Engineer: The target is a glutaredoxin-like domain-containing protein from Actinomycetes, possibly just one domain of it. Its site combines an N-terminal loop, neighboring strands and loops, and a helix.

The target sequence is: MNDQSGDSTAEASTAPATTAPVTVTLMVRRTCGSCARVREQISPVCAALGVRLEVVDVDAETALAVEFGDRVPVVLVDDEEIACWEIDDEELEDAVRAARAARA

The starting nanobody is: EVQLVESGGGLVQPGGSLRLSCAASGFTFSDYAMSWVRQAPGKGLEWIGRIREGLPPLYNPSLESLVTISRDNSKNTLYLQMNSLRAEDTATYYCARASRASLGLNIESLDYWGQGTTVTVSS

Analyst: Every structure and outcome here is computed from a modeled interface, not measured. Each trial makes substitutions in the parent sequence, the best binder so far. Numbering is sequential along each chain, not by an antibody scheme.

Engineer: What does Ala101Gly/Glu108Arg do in CDR3?

Analyst: It is predicted to be severely damaging. Ala101 rests against target Ala63 and Glu67, while Glu108 has no stable contact. The variant cannot be placed reliably, and either added flexibility or the charge reversal could be responsible.

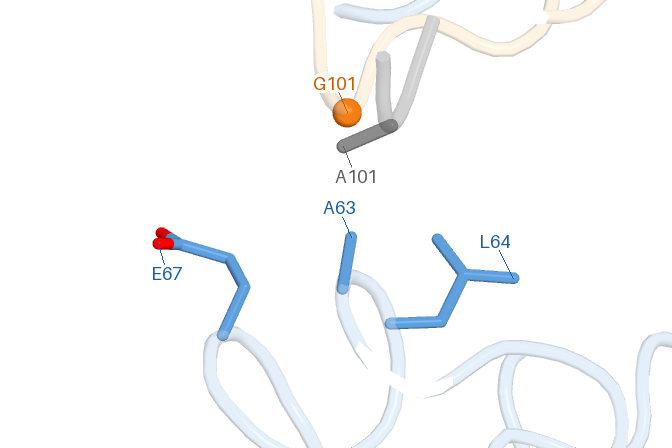
Ala101Gly, with the old side chain gray, the new orange, and target Ala63, Leu64 and Glu67 blue. These views use one predicted model apiece and draw its polar contacts as dashes; a bond that most other predictions lack is treated as absent in the text.

Engineer: And Asp31Glu in CDR1?

Analyst: It is expected to reduce affinity sharply. Both acids only graze target Glu61. Despite new contacts elsewhere, framework Trp47 loses its hold on target Ala17, Thr18 and Thr19, which may explain the cost.

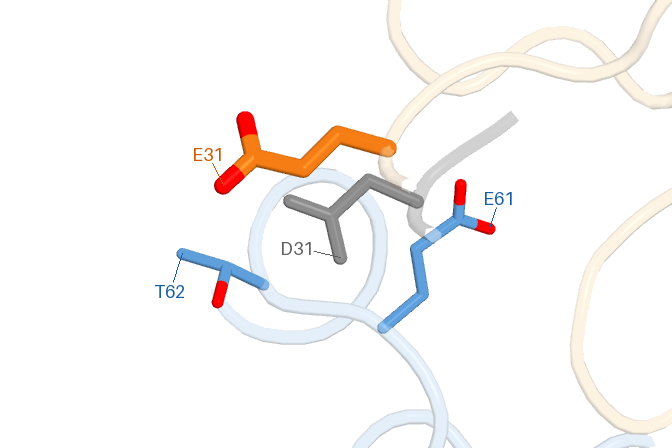
Asp31Glu beside target Glu61 and Thr62.

Engineer: What about Phe29Ile, also in CDR1?

Analyst: The prediction is severe damage, with no dependable pose. Phe29 has no lasting target contact, so contacts don't explain this.

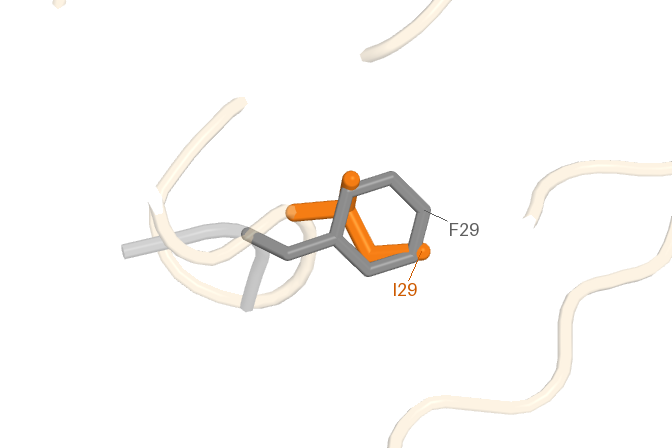
Phe29Ile laid onto the parent pose, with no target residue nearby.

Engineer: How does Ile107Asn fare in CDR3?

Analyst: It is predicted to be damaging. Ile107 lies against target Thr18, and their backbones hydrogen-bond. Polar asparagine loses both interactions, and its binder neighbors lose contacts with target Thr19.

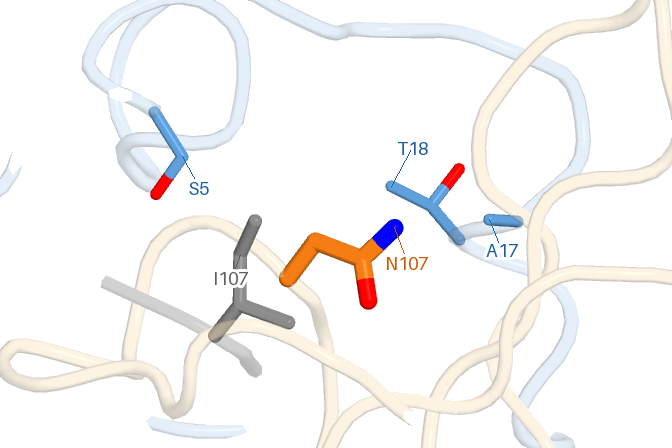
Ile107Asn with target Ser5, Ala17 and Thr18.

Engineer: And Leu103His in the same loop?

Analyst: Expected affinity falls steeply. Leucine nestles against target Thr25, Met27 and Asp79, whereas histidine yields no reliable pose. This partly nonpolar patch may suit a polar ring poorly.

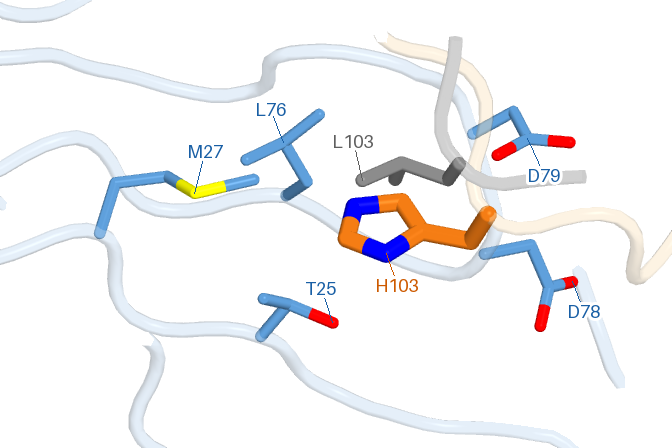
Leu103His among target Thr25, Met27, Leu76 and Asp79.

Engineer: What happens with Arg50Asn in CDR2?

Analyst: It is predicted to be highly damaging, leaving the pose uncertain. Short, neutral asparagine cannot replace arginine's salt bridge to target Glu54.

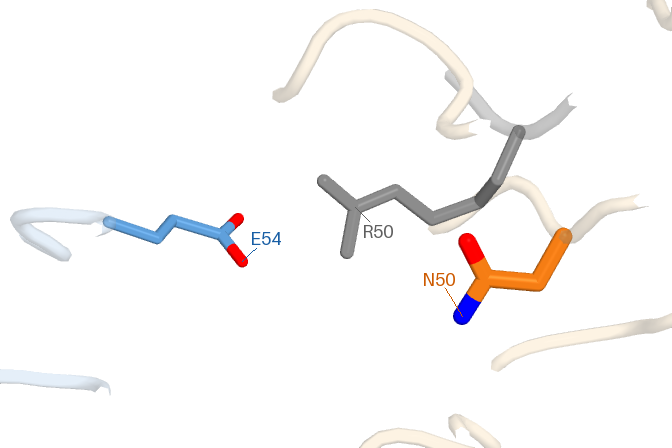
Arg50Asn beside target Glu54.

Engineer: And Leu58Thr in CDR2?

Analyst: That is expected to reduce affinity greatly. Leu58 leans on target Arg52, and the variant has no trustworthy placement. Threonine probably offers too little nonpolar surface.

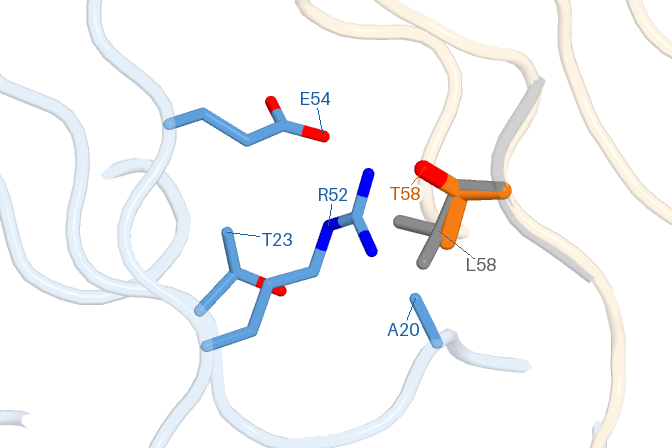
Leu58Thr laid onto the parent pose near target Ala20, Thr23, Arg52 and Glu54.

Engineer: What does Leu105Ile do in CDR3?

Analyst: It is predicted to be damaging. Isoleucine keeps contact with target Asp78 but loses the backbone hydrogen bonds to target Thr19 and Ala20, and the pose shifts. Branching nearer the backbone may disturb that pairing.

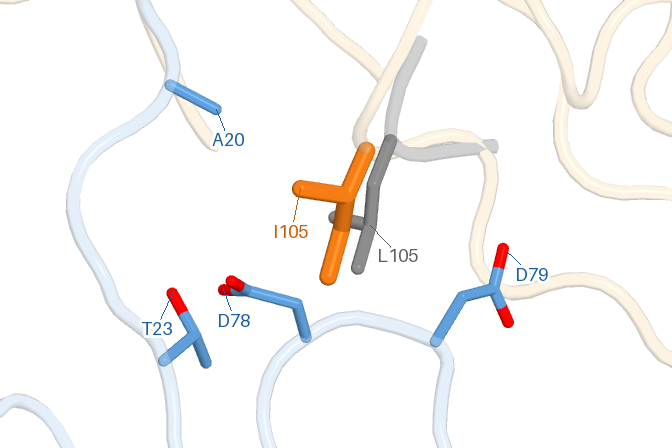
Leu105Ile with target Ala20, Thr23, Asp78 and Asp79.

Engineer: How about Leu103Tyr/Asn106His?

Analyst: The pair is expected to reduce affinity sharply, and no convincing pose emerges. Leu103 meets the patch around target Thr25, and Asn106 touches target Thr19. Either ring might crowd its surroundings.

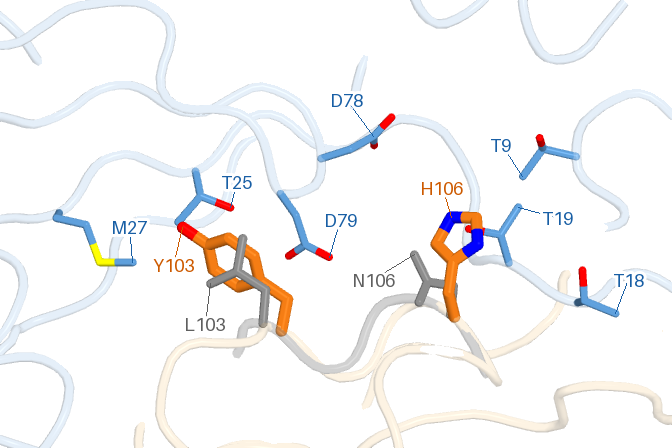
Leu103Tyr/Asn106His laid onto the parent pose near target Thr19, Thr25, Met27 and Asp79.

Engineer: And Glu53Ser in CDR2?

Analyst: It is predicted to be advantageous and enters the parent sequence. A backbone hydrogen bond to target Glu61 goes, but serine may relieve repulsion between the two acids. Binder Asn106 gains a hydrogen bond to target Asp79, while binder Leu103 and Leu105 each lose a contact.

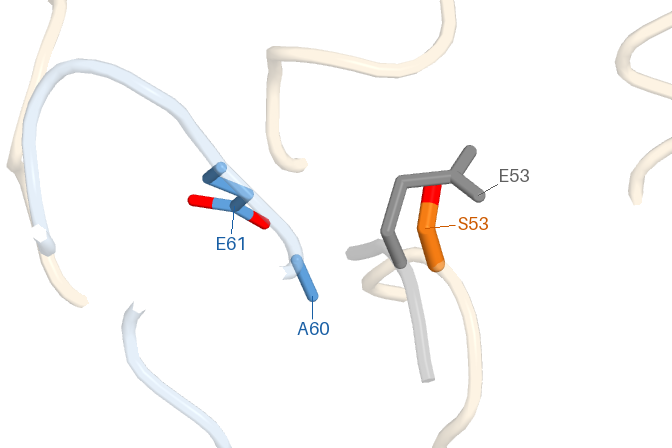
Glu53Ser beside target Ala60 and Glu61.

Engineer: What about Ser53Glu/Ala98Gly?

Analyst: Together they are predicted to be very damaging. Glu53 regains its bond to target Glu61, but the pose moves, and framework Glu46 and Trp47 lose contacts along target Pro16 to Thr18. CDR3 position 98 has no stable contact either way. This trial alone cannot apportion the loss.

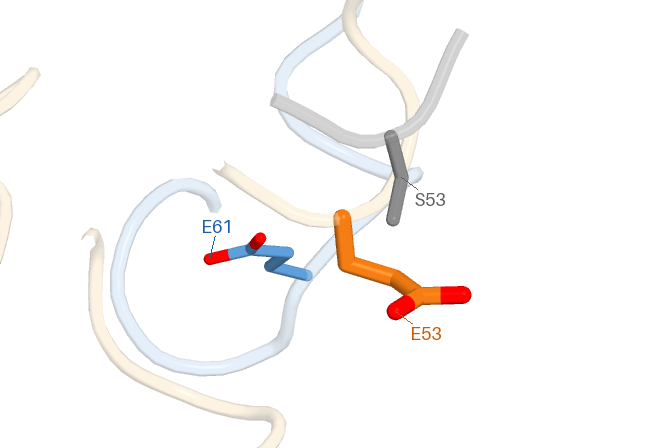
Ser53Glu beside target Glu61.

Engineer: How does Pro57Trp fare in CDR2?

Analyst: A large drop in affinity is expected. Pro57 makes a backbone hydrogen bond to target Arg52, which tryptophan merely brushes. Proline's rigidity may hold the loop in position. Binder Asn106 also loses its bond to target Asp79.

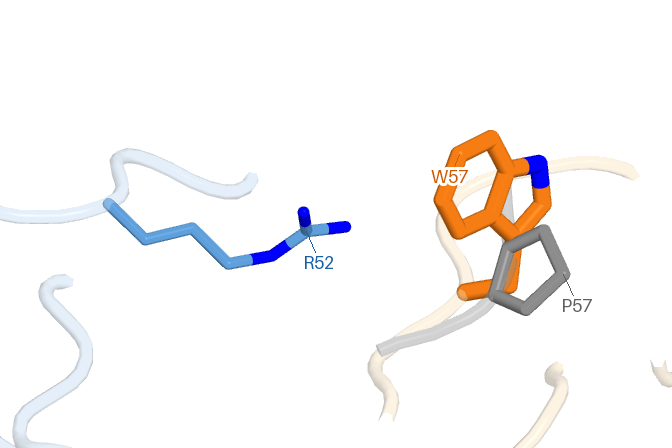
Pro57Trp beside target Arg52.

Engineer: And Ala98Gly alone?

Analyst: It is predicted to be tolerated, with no real change, and is not kept. Neither residue engages the target steadily. This points to Ser53Glu as the likely problem in the earlier pair.

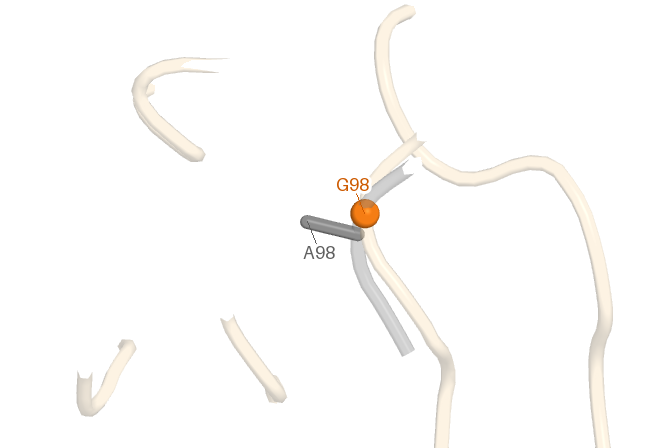
Ala98Gly, with no target residue nearby.

Engineer: What does Arg52His/Tyr59Phe do in CDR2?

Analyst: It is expected to reduce affinity greatly. Histidine loses binder Arg52's salt bridge to target Glu61 and the pose shifts, while either ring at 59 only skims target Pro21. The lost bridge is a plausible cause, though not isolated.

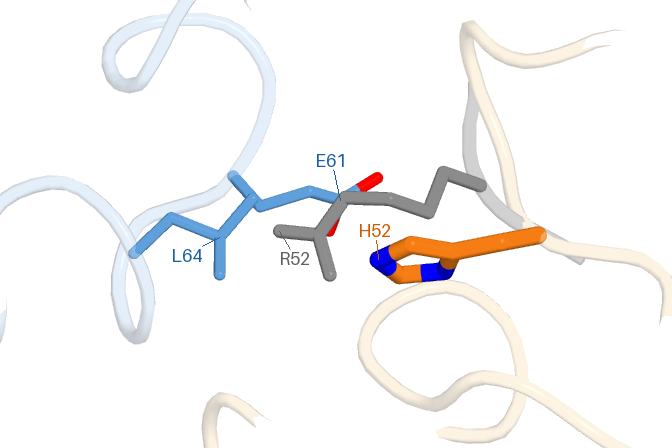
Arg52His with target Glu61 and Leu64.

Engineer: And Asp31Ala/Arg50Lys?

Analyst: Severe damage is predicted, without a reliable pose. Asp31 only brushes the region around target Glu61, while Arg50 pairs with target Glu54. Lysine keeps the charge but may miss arginine's geometry, although either substitution could be responsible.

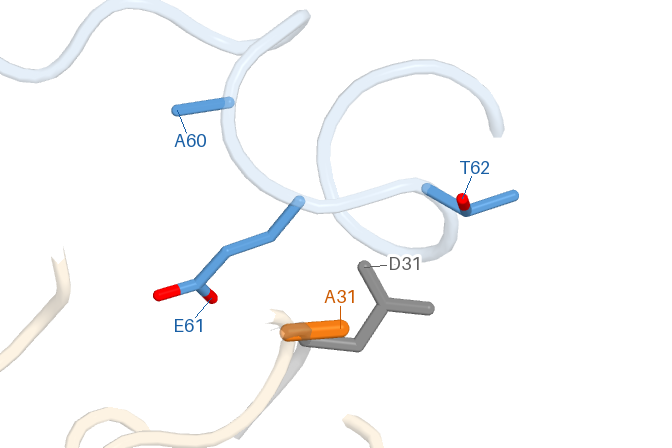
Asp31Ala laid onto the parent pose near target Ala60, Glu61 and Thr62.

Engineer: How about Phe29Ile/Arg100Pro?

Analyst: The pair is expected to enhance affinity, and both join the parent sequence. Position 29 still has no steady contact, and in CDR3 proline touches target Ala63 less than arginine does, so contacts don't explain the gain. Proline might stiffen the loop, but it is never tried alone, and Phe29Ile's earlier predicted damage comes in a different background.

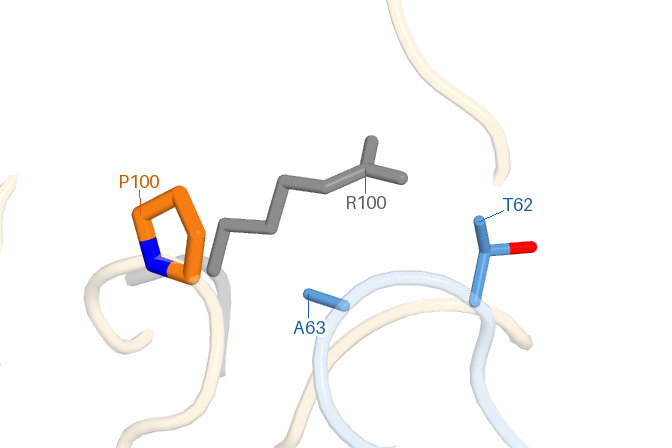
Arg100Pro beside target Thr62 and Ala63.

Engineer: And Leu55Ile in CDR2?

Analyst: It is predicted to be advantageous and is kept. Both side chains rest against target Glu54, but binder Pro56 gains a backbone hydrogen bond to target Arg52, and binder Leu58 regains a contact with target Ala20 lost in the previous trial. Isoleucine's branching may seat the loop better.

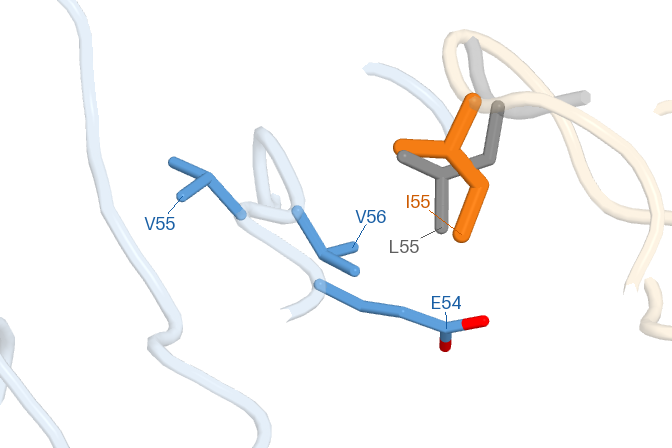
Leu55Ile with target Glu54, Val55 and Val56.

Engineer: Which design is best overall?

Analyst: Phe29Ile/Glu53Ser/Leu55Ile/Arg100Pro is predicted to be far better than the start, with a confidently modeled interface. Its sequence is: EVQLVESGGGLVQPGGSLRLSCAASGFTISDYAMSWVRQAPGKGLEWIGRIRSGIPPLYNPSLESLVTISRDNSKNTLYLQMNSLRAEDTATYYCARASPASLGLNIESLDYWGQGTTVTVSS

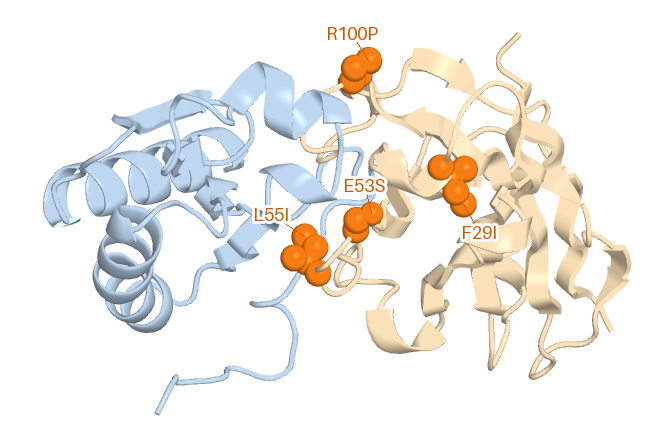
The final complex, with the target pale blue, the binder pale orange and the substituted side chains as orange spheres.

Engineer: What does this target want from a binder?

Analyst: The predictions favor arginines at binder positions 50 and 52, pairing with target Glu54 and Glu61. Nearby, they favor small, neutral Ser53, branched Ile55, rigid Pro57 and nonpolar Leu58. Binder Trp47, Leu105 and Ile107 hold the target's N-terminal loop through packing and backbone hydrogen bonds. Leu103 covers target Thr25 and Leu76, Asn106 bonds to target Asp79, and Ala101 meets the helix. Ile29 and Pro100 are supported only as a pair.

The predictions argue against losing either salt bridge, placing glutamate at 31 or 53 near target Glu61, putting rings at 103, or making 58 or 107 polar. Even similar side chains need judging by position, since isoleucine is favored over leucine at 55 but disfavored at 105.